An arginine on a β-strand sits at the middle of this site on the ribonuclease P protein component from an unclassified gammaproteobacterium, with other basic residues around it and a helix alongside. The binder is a 119-residue nanobody, numbered sequentially like the target rather than by an antibody scheme. All structures here are predicted, and every outcome comes from comparing those predictions, not from measurement.

Target sequence: MPVTEDFPRAARLLRPSEFRRVFACRKVRQNRLFRIHLAPPPGPVKAGSARIGLAIARRAVRHAHDRNRIKRTVRESFRRRRGRVLPGDYVVTANPAAATASPTELRAALDHLWQSLELK

Starting nanobody: QVQLQESGGGLVQAGGSLRLSCAASGSITGLKKMGWYRQAPGKLRELVAAIKSSGSINYADSVKGRFTISRDNAKNTVYLQMNSLKAEDTAVYYCNAAFSNPHFSDEYWGQGTQVTVSS

Predicted structure:
Amino acid sequence: MPVTEDFPRAARLLRPSEFRRVFACRKVRQNRLFRIHLAPPPGPVKAGSARIGLAIARRAVRHAHDRNRIKRTVRESFRRRRGRVLPGDYVVTANPAAATASPTELRAALDHLWQSLELK
Amino acid sequence: QVQLQESGGGLVQAGGSLRLSCAASGSITGLKKMGWYRQAPGKLRELVAAIKSSGSINYADSVKGRFTISRDNAKNTVYLQMNSLKAEDTAVYYCNAAFSNPHFSDEYWGQGTQVTVSS
Repeated sequence: MPVTEDFPRAARLLRPSEFRRVFACRKVRQNRLFRIHLAPPPGPVKAGSARIGLAIARRAVRHAHDRNRIKRTVRESFRRRRGRVLPGDYVVTANPAAATASPTELRAALDHLWQSLELK
Repeated sequence: QVQLQESGGGLVQAGGSLRLSCAASGSITGLKKMGWYRQAPGKLRELVAAIKSSGSINYADSVKGRFTISRDNAKNTVYLQMNSLKAEDTAVYYCNAAFSNPHFSDEYWGQGTQVTVSS
């Protein structure tokens, strides 16, 4: 059974300092719709230790209901893949094109990015 | 991993010149583009100049004719020669390096170097 489909509170980045640490690594993987900021795990590595933070900016996605919809899509895509993704801390931001993308496009763009970050 | 080291920032009088350097090290095979972005307080980060591995160069309109980007391939270093500096050029300048493949791109950013242009 994949452990990866639980989304416990410990799998989330919640503190501003956690976000700052990820941004300070200055490494990004992106496609047309999303950017994933990457940091190595803060401690010993084990399966299922990938964590996610969301920073969907108003300047990229103007309407709150759209930001909330995108956030839910991001969480769902990560939940499905969390146990296979390389250990680390990830912050997801949206490119402006995400504001007008269909749900199918959003899911595909995220799945491609998470697949590129999976253990081989 | 790729590491970017910026240097050359500082305080300069209006009308003066500075030269910024950014050396790339680490796993640099496949590097497609290097360039400079800047961010002034309260403003968004904006492109200043970029040079592709093809040799193609792009400048922001606000710096054309005053700034020149160049690349030393042997040293994996890009330079930004900034002439005729104006107060509005005051910002933190960030080096950027991009790698692309058909599926995604990886970007690396420098820590930034402050450029301050005084009247």

In the starting model, the binder's CDR3 runs along the target strand from Lys27 to Gln30. Ser105, Glu107 and the framework residue Trp109 form backbone hydrogen bonds with the target's Gln30, Val28 and Arg26, respectively. The binder's Phe104 and Asp106 meet Arg29, its Tyr108 lies against Lys27, and its Gln111 rests on Arg26. Each step mutates the parent sequence, meaning the best nanobody up to that point.

## Step 1: position 108

The CDR3 mutation p.Tyr108Trp ranks worse than the parent sequence. Tyrosine lies against the target's Lys27, whose long aliphatic stem suits an aromatic ring. Tryptophan is also aromatic, but the variant has no reliable pose, so the contacts cannot explain the drop.

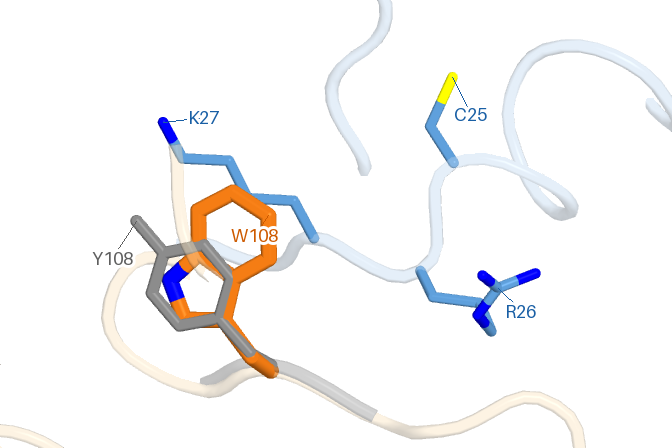
The p.Tyr108Trp variant is overlaid on the parent pose near target Cys25, Arg26 and Lys27, with the old side chain gray, the new one orange and the target blue. Each close-up shows one of several predicted models, with close polar atoms joined by dashes; the text counts only contacts that most of the models share.

## Step 2: positions 104 and 108

With p.Phe104Ile/p.Tyr108Gln, the design ranks far worse and cannot be placed with confidence. It loses both the ring that spans the target's Arg29 and Ser116 and the ring against Lys27. Either loss could be responsible.

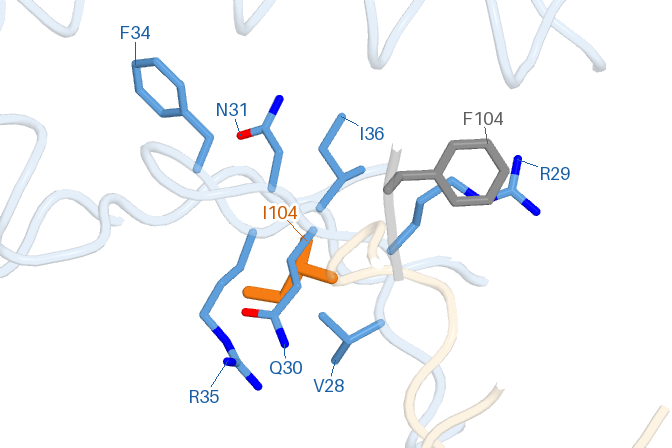
The p.Phe104Ile mutation is overlaid on the parent pose near target Val28 to Asn31 and Phe34 to Ile36.

## Step 3: position 105

The p.Ser105Thr variant ranks better and becomes the parent sequence. Threonine keeps serine's backbone hydrogen bond with the target's Gln30. Since that contact is unchanged, the gain may come from threonine's branched side chain, which favors the extended shape needed for strand pairing.

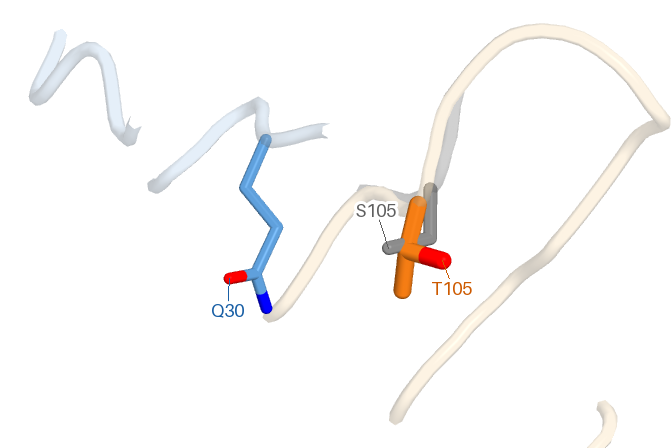
The p.Ser105Thr mutation is shown beside target Gln30.

## Step 4: position 106

Introducing p.Asp106Tyr makes the design rank far worse. Aspartate both packs against the target's Arg29 and forms a salt bridge with it, whereas the tyrosine variant has no dependable pose. The missing negative charge is a likely cause, though the added bulk may also matter.

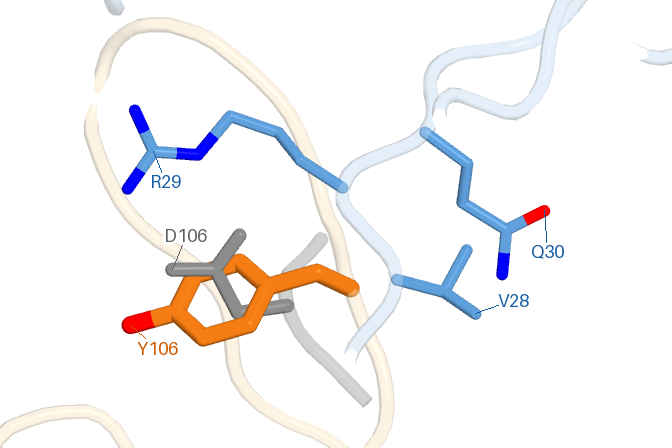
The p.Asp106Tyr variant is overlaid on the parent pose near target Val28, Arg29 and Gln30.

## Step 5: positions 103 and 105

The pair p.His103Asn/p.Thr105Glu ranks far worse. Asparagine only grazes the target's Asn31, as histidine does. Glutamate keeps the backbone bond with Gln30 and adds another hydrogen bond to that residue, while the binder's Gln111 loses its packing on Arg26. An extra hydrogen bond does not guarantee a better predicted interface.

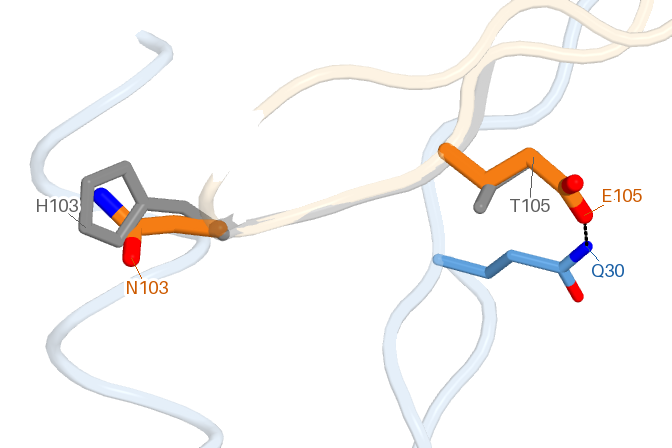
The p.His103Asn/p.Thr105Glu variant is shown with target Gln30.

## Step 6: position 103

On its own, p.His103Asn ranks about the same, and the parent sequence stays. Both side chains merely brush the target's Asn31. This points to Glu105 as the main liability in step 5, perhaps because a longer, charged side chain unsettles the paired strands.

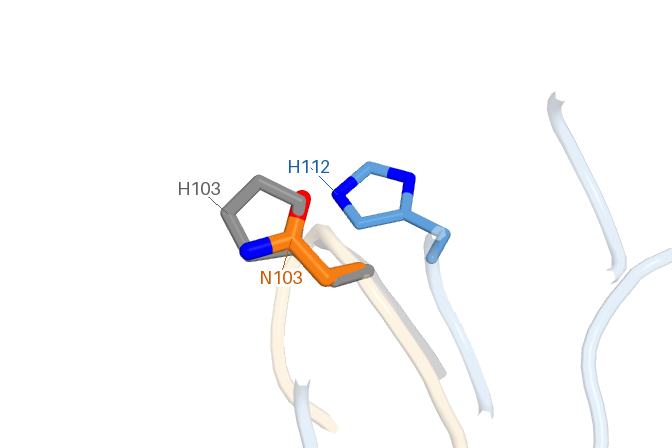
The p.His103Asn mutation is shown near target His112.

## Step 7: positions 105, 107 and 108

Combining p.Thr105Ser/p.Glu107Pro/p.Tyr108Trp gives a design that ranks far worse, with no trustworthy pose. In the parent sequence, Glu107 pairs its backbone with the target's Val28, hydrogen-bonds to Gln30 and forms a salt bridge with Arg35. Tyr108 both packs against Lys27 and hydrogen-bonds to it. Proline lacks a backbone NH and fits strands poorly, making it a suspect, but the other mutations also undo a gain or repeat an earlier loss.

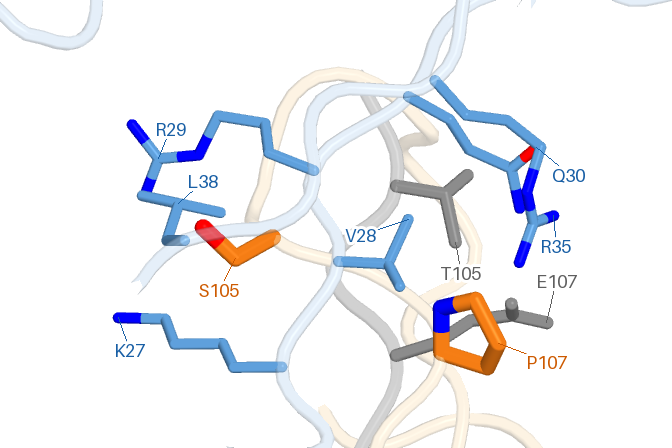
The p.Glu107Pro and p.Thr105Ser mutations are overlaid on the parent pose near target Lys27 to Gln30, Arg35 and Leu38.

## Step 8: positions 103 and 107

The p.His103Arg/p.Glu107Val design ranks better, and both mutations carry forward. Arg103 lightly touches the target's His112 as well as Asn31. Val107 keeps the backbone bond with Val28 and packs against Gln30, giving up glutamate's hydrogen bond there and its salt bridge with Arg35. Elsewhere, the binder's Leu44 gains packing on the target's Arg59, and Tyr108 loses its hydrogen bond to Lys27.

Valine's preference for strands may help, as may arginine's reach, but neither is tested alone. The Arg35 salt bridge is evidently dispensable in this combination.

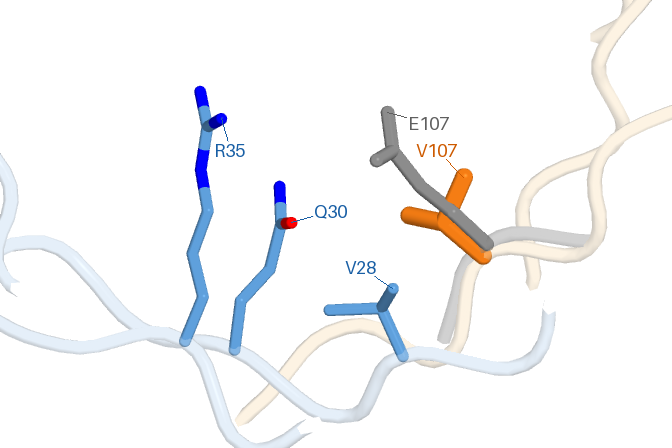
The p.Glu107Val mutation is shown with target Val28, Gln30 and Arg35.

## Step 9: position 105

Carrying p.Thr105Arg, the nanobody ranks far worse. Threonine's backbone pairs with the target's Gln30, while the arginine variant finds no convincing pose. Together with the glutamate result, this suggests that long side chains of either charge suit the position poorly.

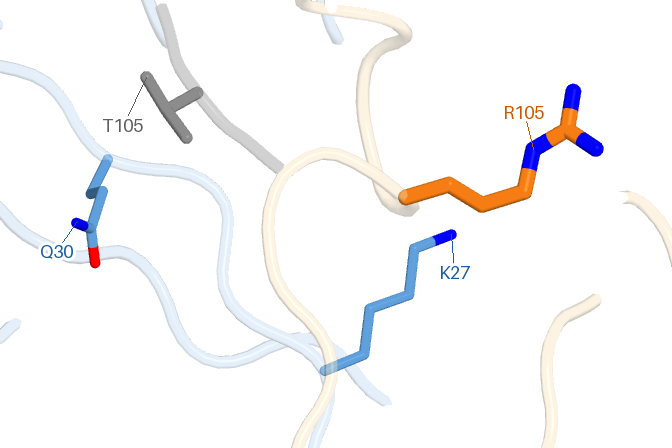
The p.Thr105Arg variant is overlaid on the parent pose near target Lys27 and Gln30.

## Step 10: position 108

Applied to the current parent sequence, p.Tyr108Trp ranks about the same and is not kept. Tryptophan lies against the target's Lys27 just as tyrosine does. The contrast with step 1 suggests that tolerance for the larger ring depends on the rest of CDR3, which now includes Arg103, Thr105 and Val107.

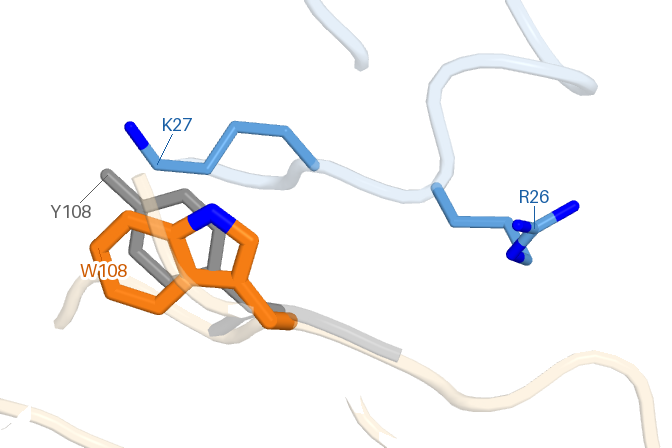
The p.Tyr108Trp mutation is shown with target Arg26 and Lys27.

## Step 11: positions 104 and 108

The mutations p.Phe104Gln/p.Tyr108Glu leave the design ranking far worse, without a credible pose. Flexible polar side chains replace the rings against the target's Arg29, Ser116 and Lys27. Glutamate could in principle pair with the lysine, but that possibility does not make up for removing both rings.

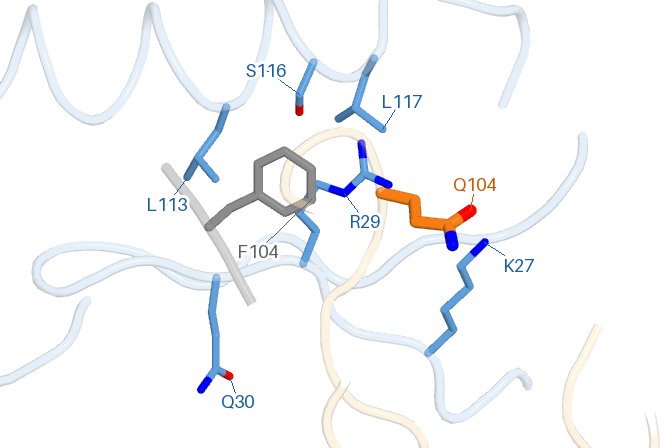
The p.Phe104Gln mutation is overlaid on the parent pose near target Lys27, Arg29, Gln30, Leu113, Ser116 and Leu117.

## Step 12: positions 104, 107 and 108

The triple mutant p.Phe104Asp/p.Val107Phe/p.Tyr108His ranks far worse, and its placement is uncertain. It puts a charge where phenylalanine covers the target's Arg29 and Ser116, a bulky ring where valine meets Gln30, and a smaller ring beside Lys27. This step cannot separate their effects.

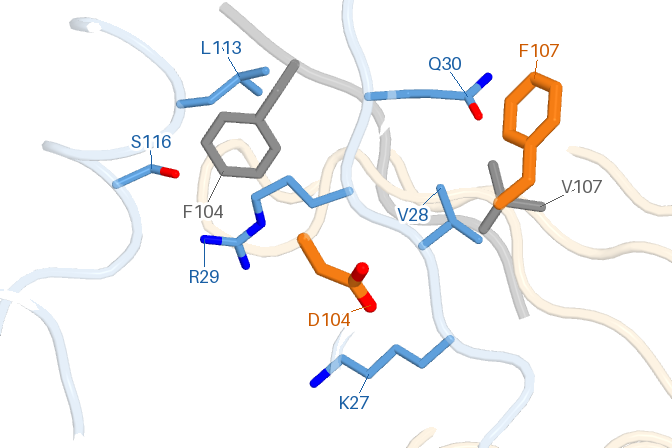
The p.Val107Phe and p.Phe104Asp mutations are overlaid on the parent pose near target Lys27 to Gln30, Leu113 and Ser116.

## Step 13: positions 105, 106 and 108

For p.Thr105Ile/p.Asp106Ala/p.Tyr108Arg, the result is a far worse rank and no reliable pose. Alanine cannot form aspartate's salt bridge with the target's Arg29, and arginine brings positive charge toward Lys27. Isoleucine keeps threonine's branching at the Gln30 contact, but cannot be judged in this company.

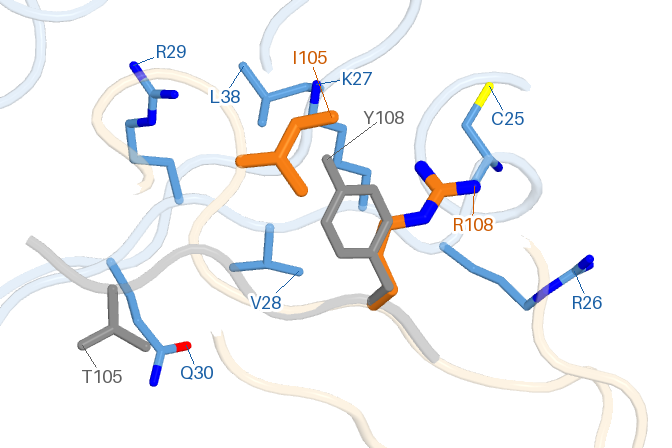
The p.Thr105Ile and p.Tyr108Arg mutations are overlaid on the parent pose near target Cys25 to Gln30 and Leu38.

## Step 14: position 104

The single mutation p.Phe104Asp ranks far worse. Phenylalanine packs against the target's Arg29 and Ser116, where strand meets helix, and with aspartate no dependable pose remains. Despite the nearby arginine, this spot appears to need a broad nonpolar surface more than a negative charge. This mutation alone could account for step 12.

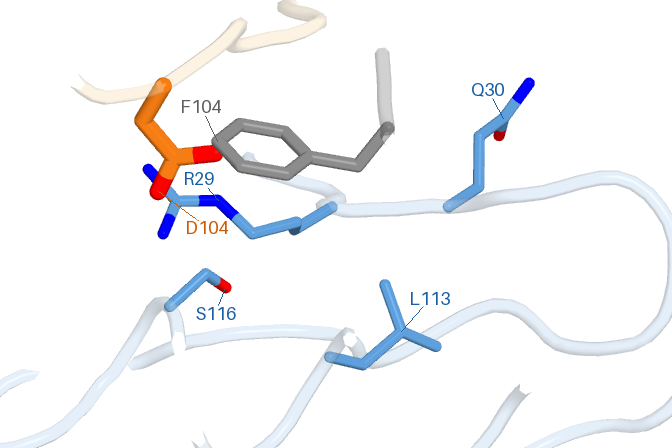
The p.Phe104Asp variant is overlaid on the parent pose near target Arg29, Gln30, Leu113 and Ser116.

## Step 15: positions 104, 105 and 106

Together, p.Phe104Glu/p.Thr105Tyr/p.Asp106Ala rank far worse and yield no convincing placement. Both side chains that meet the target's Arg29 are replaced, and a large ring takes over from the threonine paired with Gln30. Moving the acidic group from position 106 to 104 does not compensate here, though no single mutation can be blamed.

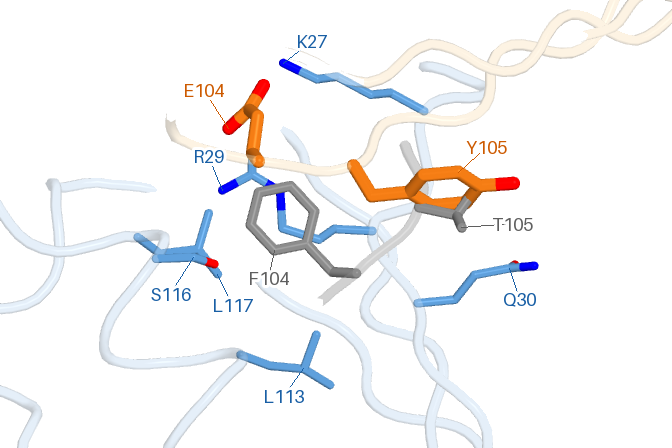
The p.Thr105Tyr and p.Phe104Glu mutations are overlaid on the parent pose near target Lys27, Arg29, Gln30, Leu113, Ser116 and Leu117.

## Step 16: positions 28, 56 and 101

With p.Ile28Leu/p.Ser56Gly/p.Asn101Gly, the design ranks better and becomes the parent sequence. These binder positions lie in CDR1, CDR2 and CDR3, respectively, and none holds a steady contact with the target before or after. The binder's Arg103, however, now packs against the target's His112. The effect is probably indirect, perhaps through Gly101 letting CDR3 adjust, but none of the mutations is isolated.

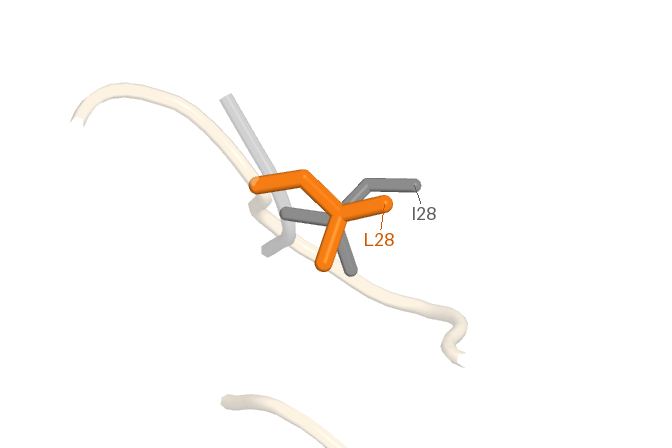
The p.Ile28Leu mutation is shown, with no target residue close enough to be drawn.

## The resulting design

The step 16 design is the best overall and ranks far better than the start, with a confidently predicted interface. It carries p.Ile28Leu/p.Ser56Gly/p.Asn101Gly/p.His103Arg/p.Ser105Thr/p.Glu107Val, and its Arg103 hydrogen-bonds to the target's His112 as well as packing against it.

Final nanobody: QVQLQESGGGLVQAGGSLRLSCAASGSLTGLKKMGWYRQAPGKLRELVAAIKSSGGINYADSVKGRFTISRDNAKNTVYLQMNSLKAEDTAVYYCNAAFSGPRFTDVYWGQGTQVTVSS

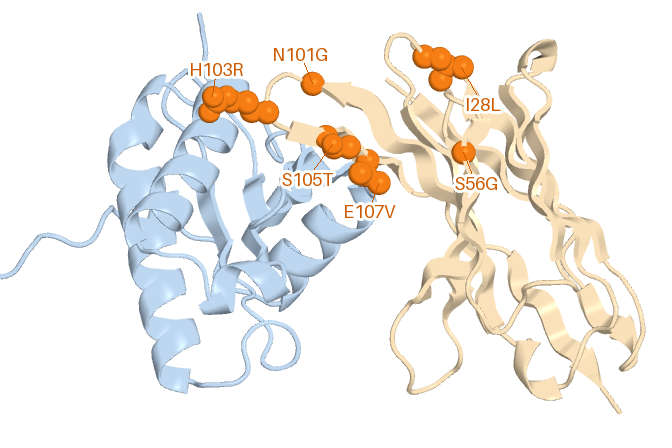
The final complex shows the target in pale blue and the binder in pale orange, with side chains that differ from the start as orange spheres.

## What the target wants

The predictions favor an extended binder segment whose backbone pairs with the target's Gln30, Val28 and Arg26, through positions 105, 107 and 109. Threonine is the preferred residue tried at 105, and valine serves well at 107. The target's Arg29 is best met by phenylalanine at 104, which also reaches Ser116, and aspartate at 106, which supplies the salt bridge. An aromatic ring at 108 covers Lys27, with tyrosine the safer choice. Arginine at 103 can reach His112, while the unvaried Trp109 and Gln111 rest against Arg26.

The predictions disfavor losing the ring at 104 or the acid at 106, and placing long, charged side chains at 105. Proline or phenylalanine at 107 and nonaromatic residues at 108 also warrant caution, though they appear only in combinations. Basic as this site is, the models favor strand pairing and aromatic packing around a well-placed acid over additional negative charge.